# An antibody Fv against a DUF1059 protein

A lysine in a loop between helices is the most distinctive residue of this site, on a DUF1059 domain-containing protein from Dehalococcoidia. Every structure and outcome here was computed, with binding judged from predicted interfaces rather than measured.

Target: MASFKCSDIGMKCGFEVKDDNEKELLHLIGHHAEETHGMKTIPADTMEKINKAIKPPVKDMPSVSHTHEKHDHH

Starting Fv: VH: QVQLQQPGAELVKPGASVKMSCKASGYTFTSHFMTWVKQRPGQGLEWIGDILPRSGVKNYNEKFKSKATLTVDTSSSTAYMQLRSLTSEDSAVYYCARLLFSIFPTEPEEDYWGQGTSVTVSS VL: DIVLTQSPVSLAVSLGQRATISCRASESILSVGGDELYWYQQKPGQAPKLLIYRASNLASGIPARFSGSGSRTDFTLTIHPVEADDVATYYCQQGYGQPVTFGGGTKLEIK

In silico complex, binder last:
């Protein structure tokens, strides 16, 4: 599942969301922005921060890195 | 056939409060910000603030934060604005509007305005 | 606050000619959905009427002789050809920042 946290873009907010579909993830982020932060639009630079902060799906494998072993973190 | 119905006029005394309504019909009231705008006679437009009925989240222009209170009654699809401590500076037309803002812009896009409530503050 | 500066404050244009109204924002108003710049027409005793949304999109029911252009900070409303029904005051509005702000208005007259 891809994921997002408001704290990853510097907002003081505990919101966190995960979804397999990135379009749906963005819709959930947008609804949170409206309902919690009273936003009516998302500035282009804020959207850029959001897109950079979206974490890709975690694979079903023992943590982490590549073809190898254990110890690499994001 | 979206409609925003406002009372036409309110005559009030200095120092009093007035609470005016904006009744919405023809759309899902809870899903859109309701905006309030002030216009003094012969003057431009000032944004007072807005409210999202579903969550109750509010935004105020700092100029109006101590003057105006925005509320909603979702059971009657009605938004309210209360103005307090009225002075002659508050004599104006006050519009409610569903402005065209969208985190997720979709087309076609339309805005809707009430016809305004004329508030006259006189002794 | 984002300041919107309209120019001119008023203009008089002959029927059939072009009217051009400028709106300058004190900072970029670009959002994910485009520039958050809106043009309204207001006649005495009436609510504002939306003409152009997000800088360049014609609102429903508005004649094609109205057009909008510009981006980020510099925006233009153009009326061509001007007709008698266009006598009104025109406002720009930004929906990007809070507070939401309006330009000071431009009165259009027929000369």
């Amino acid at each position: 599942m891809a994921s997002f946290k408001c704290s990853d873009i510097g907002m003081k907010c505990g919101f966190e969301v995960k979804d397999d579909n990135e379009k749906e993830l963005l819709h959930l982020i947008g609804h949170h922005a409206e309902e919690t932060h009273g936003m009516k639009t998302i500035p282009a630079d804020t959207m850029e921060k959001i897109n950079k902060a979206i974490k890709p799906p975690v694979k079903d494998m023992p943590s982490v890195s590549h073809t190898h072993e254990k110890h690499d973190h994001h | 056939q979206v409609q925003l119905q406002q009372p036409g006029a309110e005559l009030v005394k200095p120092g009093a409060s007035v609470k005016m309504s904006c009744k919405a019909s023809g759309y899902t009231f809870t899903s859109h910000f309701m905006t309030w705008v002030k216009q003094r006679p012969g003057q431009g437009l000032e944004w007072i603030g807005d409210i999202l009925p579903r969550s109750g989240v509010k935004n105020y222009n700092e100029k109006f934060k101590s003057k105006a209170t925005l509320t909603v009654d979702t059971s009657s699809s009605t938004a309210y604005m209360q103005l307090r401590s009225l002075t002659s500076e508050d004599s104006a037309v006050y519009y409610c509007a569903r402005l065209l803002f969208s985190i997720f812009p979709t087309e076609p896009e339309e805005d809707y305005w009430g016809q305004g409530t004329s508030v006259t503050v006189s002794s | 606050d984002i300041v919107l500066t309209q120019s001119p404050v008023s203009l008089a244009v002959s029927l059939g000619q072009r009217a051009t109204i400028s709106c300058r924002a004190s900072e970029s108003i670009l959002s994910v959905g485009g520039d958050e710049l809106y043009w309204y027409q207001q006649k005495p005793g009436q609510a504002p009427k939306l003409l152009i949304y997000r800088a360049s999109n014609l609102a429903s029911g508005i004649p094609a002789r109205f057009s909008g252009s510009g981006s980020r900070t510099d925006f233009t409303l153009t009326i061509h050809p001007v007709e008698a029904d266009d006598v009104a005051t025109y406002y720009c509005q930004q929906g990007y920042g809070q507070p939401v702000t309006f330009g000071g208005g431009t009165k259009l007259e027929i000369k």

Numbering is sequential along each chain, and antibody residues are marked VH or VL. Initially, that lysine, target Lys40, formed a salt bridge with VH Asp50, lay against VH Phe33 and Phe101, and shared backbone hydrogen bonds with VH Ser102 and Ile103. Each step was compared with the parent, the best design up to then.

## 1. VH Leu52Lys + VL Ser31Leu

VH Leu52, in CDR-H2, rested against target Glu34 and Glu35, while VL Ser31, in CDR-L1, hydrogen-bonded to target Thr41. The variant was less likely to bind, by the model, and was dropped. It could not be placed reliably. Losing the serine hydroxyl or the leucine's nonpolar contact may have mattered, despite lysine's favorable charge.

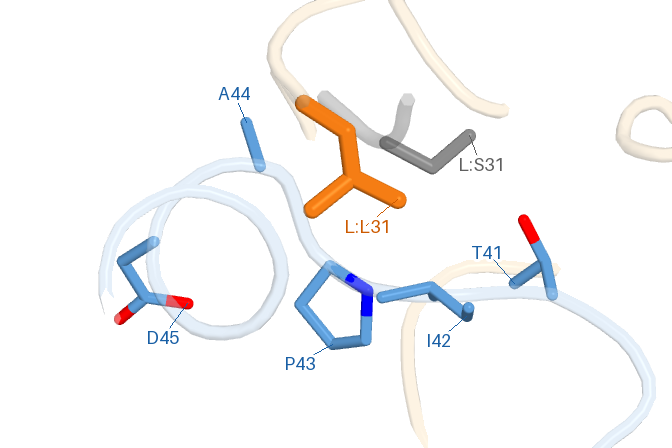
VL Ser31Leu is overlaid on the parent's pose near target Thr41 to Asp45, with the old side chain gray, the new one orange and target residues blue. In every panel, a dashed line is a polar contact in that particular model; the text counts only contacts that most of the models share.

## 2. VL Gln98Thr

VL Gln98, in CDR-L3, only brushed target Gly38 and Lys40. Threonine was predicted to be tolerated, with no clear gain, so the parent stayed. The shorter side chain still grazed Lys40, and there was probably little contact to lose.

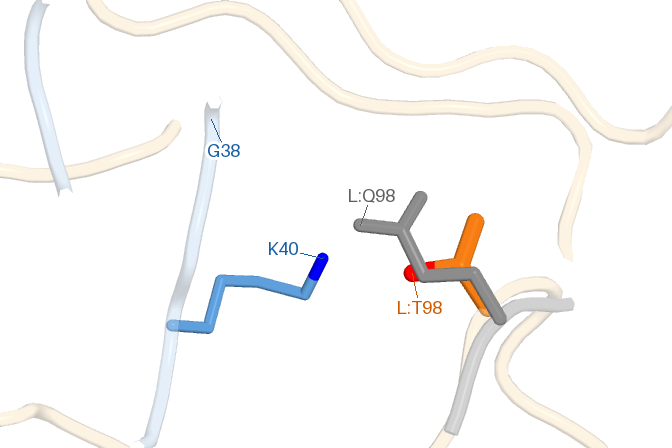
VL Gln98Thr is shown with target Gly38 and Lys40.

## 3. VH Phe33His

VH Phe33, in CDR-H1, covered target Gly38, Met39 and Lys40. Histidine proved inferior by the score and was discarded. No dependable binding arrangement emerged, suggesting that a smaller, more polar ring suited this stretch of loop less well.

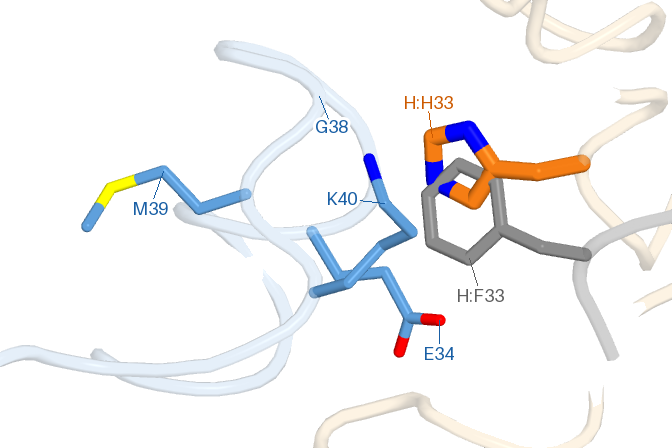
VH Phe33His is shown with target Glu34, Gly38, Met39 and Lys40.

## 4. VH Ser31Asp + VL Tyr96Leu

VH Ser31, in CDR-H1, had no persistent target contact, and VL Tyr96, in CDR-L3, leaned on target Pro43. The pair was predicted to be advantageous and became the parent. VL Leu96 kept the proline contact, while VH Asp31 remained unengaged. Leucine is a plausible partner for proline's nonpolar ring, but the contacts neither explained the gain nor assigned it to one substitution.

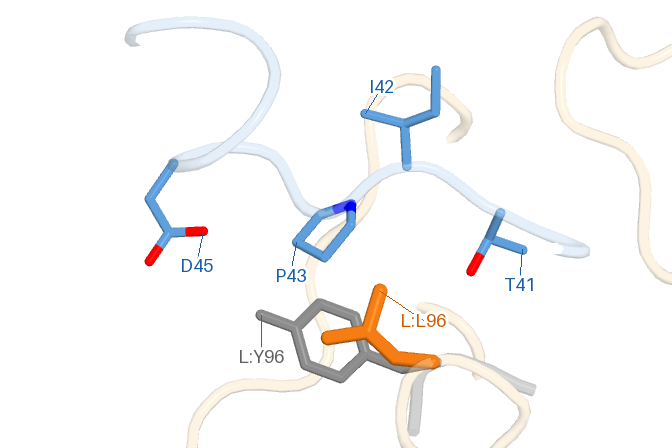
VL Tyr96Leu is shown with target Thr41, Ile42, Pro43 and Asp45.

## 5. VL Val32Ala + VL Val100Ala

VL Val32, in CDR-L1, touched target Met47 and made a backbone hydrogen bond with target Ile42. VL Val100, in CDR-L3, skimmed target Lys40. By the model, this variant was more likely to bind, and both substitutions were carried forward. VL Ala32 preserved both interactions, VL Ala100 made no lasting contact, and VH Phe104 gained contact with target Glu34. Trimming bulk may have let the loops settle, though neither alanine was tested alone.

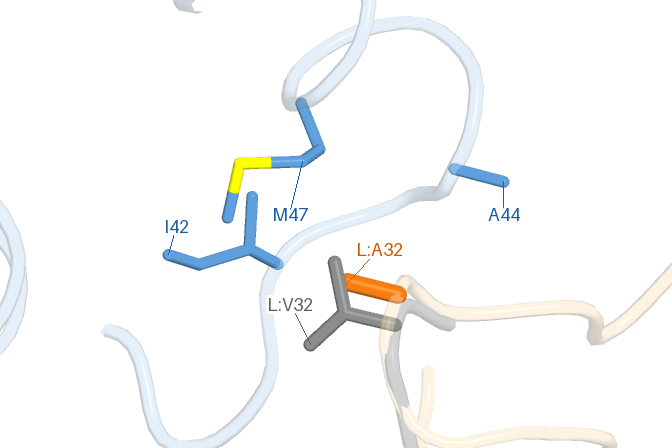
VL Val32Ala is shown with target Ile42, Ala44 and Met47.

## 6. VH Phe33Asp + VL Ser31Leu

In this parent, VH Phe33 met target Glu34, Gly38 and Lys40, and VL Ser31 lightly touched target Thr41 through Ala44. The combination was predicted to be severely damaging and was rejected. The model found no convincing placement. Aspartate removed the ring and put negative charge near Glu34, a plausible penalty, but the leucine could also have contributed.

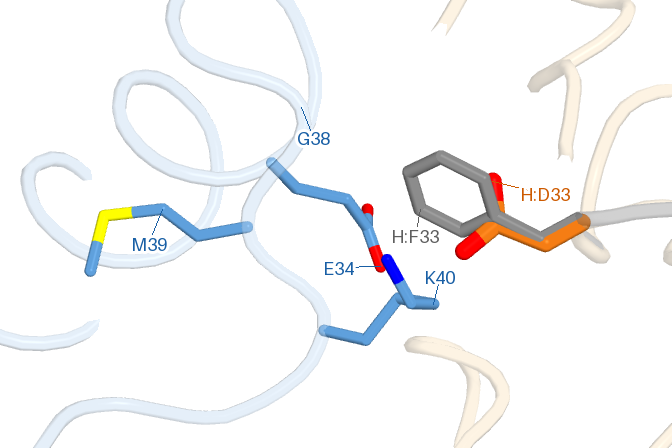
VH Phe33Asp is overlaid on the parent's pose beside target Glu34, Gly38, Met39 and Lys40.

## 7. VH Phe104Tyr

VH Phe104, in CDR-H3, lay along a target helix at His27, Gly30, His31 and Glu34. By the score, tyrosine was inferior, and phenylalanine stayed. Tyrosine retained those contacts and added hydrogen bonds to the backbone of His27 and His31, so the contacts did not explain the decline.

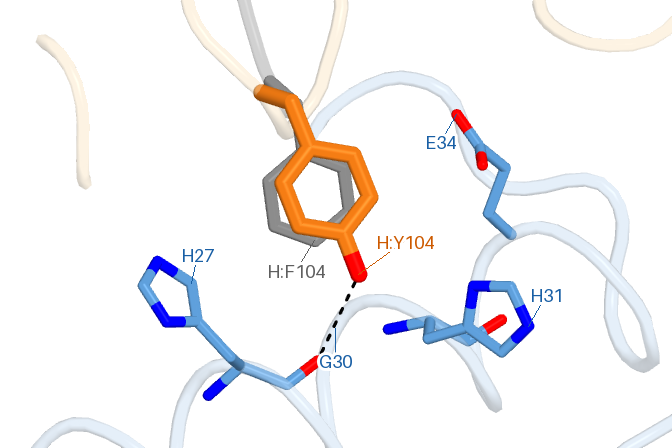
VH Phe104Tyr is shown with target His27, Gly30, His31 and Glu34.

## 8. VH Phe33Trp + VH Phe101Gly

VH Phe33 touched target Glu34, Gly38 and Lys40, with VH Phe101 of CDR-H3 also flanking the lysine. The model rated the variant less likely to bind, leaving the parent in place. Tryptophan kept the old contacts and hydrogen-bonded to Glu34, but glycine only grazed Lys40 and Thr41. VH Asp50 lost its close packing with Lys40, VH Ser102 its backbone bond to it, and VH Ile103 its contact with target Met39. Either substitution may have loosened the lysine's enclosure.

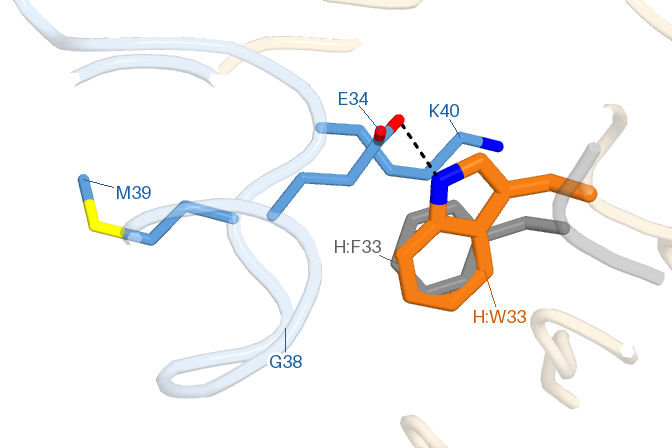
VH Phe33Trp is shown with target Glu34, Gly38, Met39 and Lys40.

## 9. VL Ala32Gly + VL Leu96Phe

VL Ala32 bonded to the backbone of target Ile42 and touched Met47, while VL Leu96 sat against target Pro43. This pair was far inferior by the score and was set aside. Its position on the target was uncertain. Glycine may have made CDR-L1 too flexible, or the rigid ring may have fitted less well than leucine.

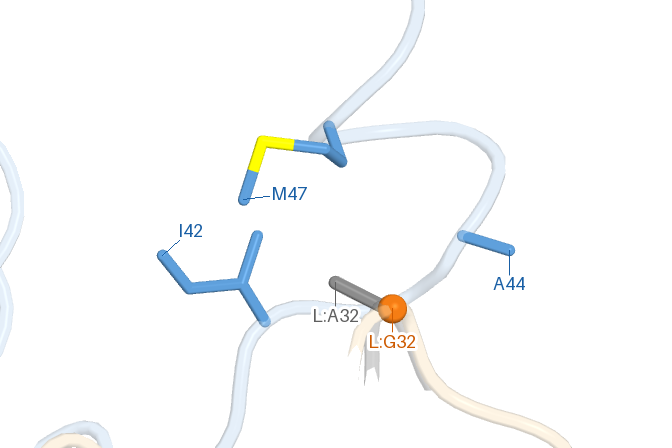
VL Ala32Gly is shown with target Ile42, Ala44 and Met47.

## 10. VL Pro99Thr

VL Pro99, in CDR-L3, had no consistent contact with the target. Threonine was predicted to be strongly advantageous, giving a new parent. It merely brushed target Lys40, but nearby VL Gly97 gained hydrogen bonds from its backbone to the Lys40 backbone and to Thr41. VH Asn59 came against target Gly38, while VH Phe104 left target Glu34. Removing proline's constraint probably let CDR-L3 align with the target loop.

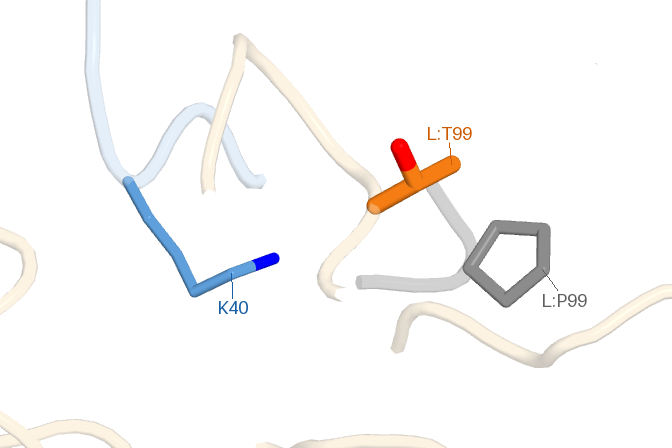
VL Pro99Thr is shown with target Lys40.

## 11. VH Arg54Lys + VL Gly97Asp

VH Arg54, in CDR-H2, formed a salt bridge with target Glu35, and VL Gly97 bonded through its backbone to target Lys40 and Thr41. Predicted binding was essentially unchanged, and the parent was retained. Lysine kept the salt bridge, while aspartate kept the backbone bonds, added another to Thr41 and touched target Met39 and Pro43. Preserving the charge and the main-chain bonding probably accounted for the tolerance.

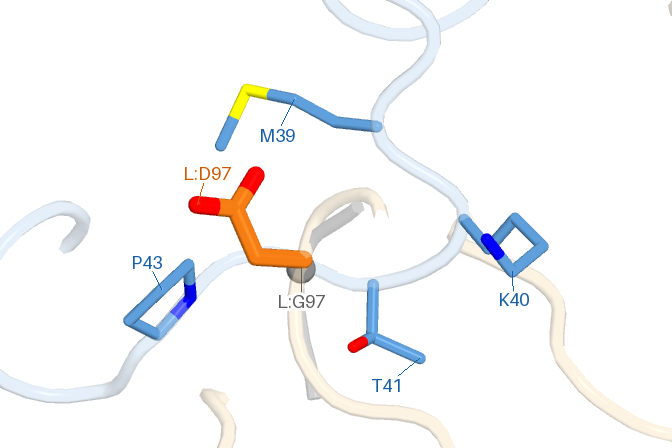
VL Gly97Asp is shown with target Met39, Lys40, Thr41 and Pro43.

## 12. VH Leu100Pro + VL Gln98Thr

VH Leu100, in CDR-H3, made no regular target contact. VL Gln98 now touched target Met39 and hydrogen-bonded to the His37 backbone and, through its own backbone, to Lys40. The score was about level, so neither substitution was adopted. Proline stayed out of contact, and threonine lost only the His37 bond, which was apparently dispensable.

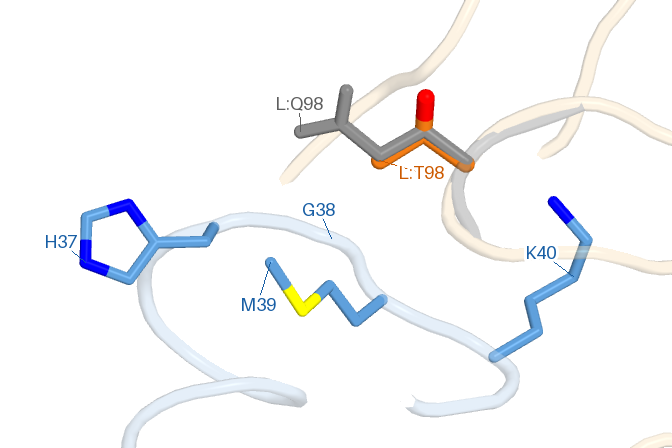
VL Gln98Thr is shown with target His37, Gly38, Met39 and Lys40.

## 13. VH Val57His + VH Asn59Leu

In CDR-H2, VH Val57 contacted target Glu35 and Gly38, and VH Asn59 hydrogen-bonded to the Gly38 backbone. Together the substitutions were predicted to be damaging and were not kept. Histidine additionally reached target Thr36 and His37, bonding to the Thr36 backbone, while leucine touched Gly38 without a hydrogen bond. Losing that polar partner may have outweighed the additions, although histidine's bulk could also have been responsible.

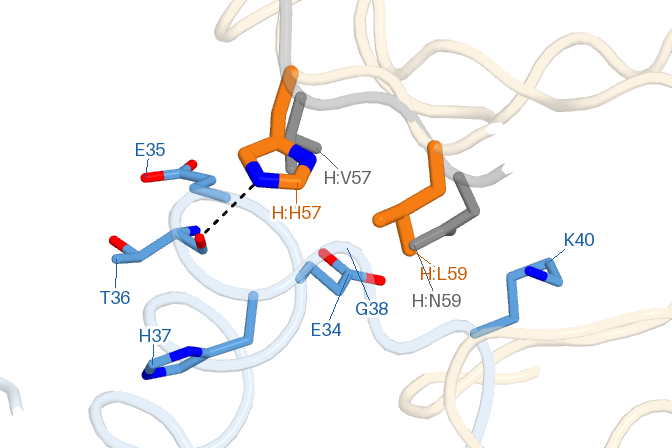
VH Val57His + VH Asn59Leu is shown with target Glu34 to Gly38 and Lys40.

## 14. VL Leu30Trp

VL Leu30, in CDR-L1, rested on target Ala44 and shared a backbone hydrogen bond with it. Tryptophan was about as likely to bind, by the model, and leucine remained. Both interactions survived, suggesting that the larger ring had room but nothing further to grip.

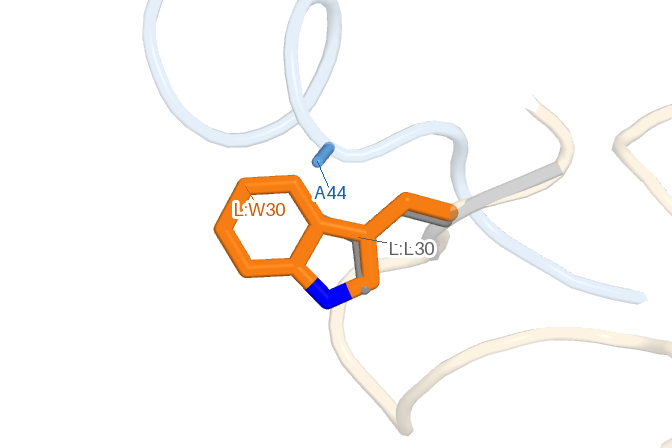
VL Leu30Trp is shown with target Ala44.

## 15. VH Phe104Tyr

VH Phe104 now touched target His27, Gly30 and His31. In this parent tyrosine was predicted to be tolerated, without earning adoption. It contacted only His27, bonding to its backbone, while VH Phe33 and Ile103 lost contact with target Met39. The contacts did not explain the difference from step 7, but the hydroxyl helped in neither setting.

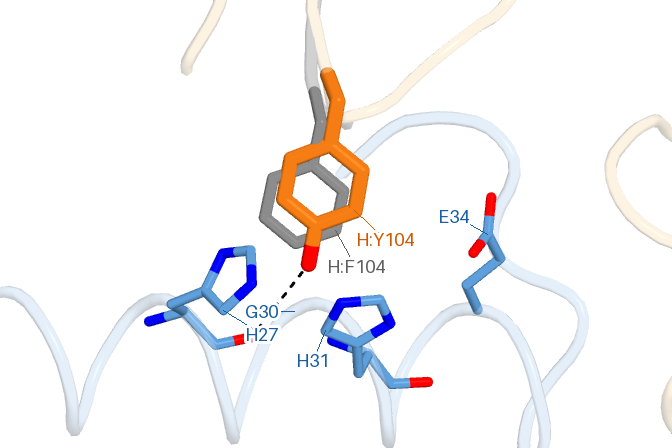
VH Phe104Tyr is shown with target His27, Gly30, His31 and Glu34.

## The final design and what the target wants

The best design came from step 10 and carried VH Ser31Asp + VL Val32Ala + VL Tyr96Leu + VL Pro99Thr + VL Val100Ala. It was far superior to the start by the score, with a confidently predicted interface.

Final Fv: VH: QVQLQQPGAELVKPGASVKMSCKASGYTFTDHFMTWVKQRPGQGLEWIGDILPRSGVKNYNEKFKSKATLTVDTSSSTAYMQLRSLTSEDSAVYYCARLLFSIFPTEPEEDYWGQGTSVTVSS VL: DIVLTQSPVSLAVSLGQRATISCRASESILSAGGDELYWYQQKPGQAPKLLIYRASNLASGIPARFSGSGSRTDFTLTIHPVEADDVATYYCQQGLGQTATFGGGTKLEIK

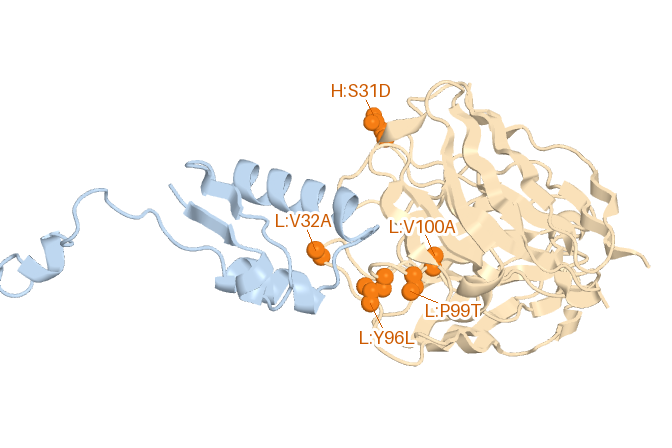
The final complex is shown with the target pale blue, the Fv pale orange and side chains that differ from the start as orange spheres.

The predictions favored enclosing target Lys40 with an acid at VH 50 and phenylalanines at VH 33 and 101, while VH 102 and 103 and VL 97 bonded to its backbone. Along the helix, the preferred design offered nonpolar side chains at VH 52, 57, 103 and 104, a positive charge at VH 54 for target Glu35, and asparagine at VH 59 for the target Gly38 backbone. VH Asp50 and Ile103 were never varied, so their roles rested on contacts alone.

On the light chain, the model favored alanine at VL 32 near target Met47, leucine at VL 96 against target Pro43 and, most clearly, threonine over proline at VL 99. VL 30, 97 and 98 accepted other side chains with their backbone bonds intact.

The predictions argued against histidine at VH 33 and offered no support for tyrosine at VH 104. Leucine at VL 31 or VH 59, lysine at VH 52, aspartate at VH 33, and glycine at VH 101 or VL 32 also warranted caution, though each was tested only in a pair. Above all, the model favored loops able to follow the target backbone around Lys40, while extra side-chain contacts alone did not reliably help.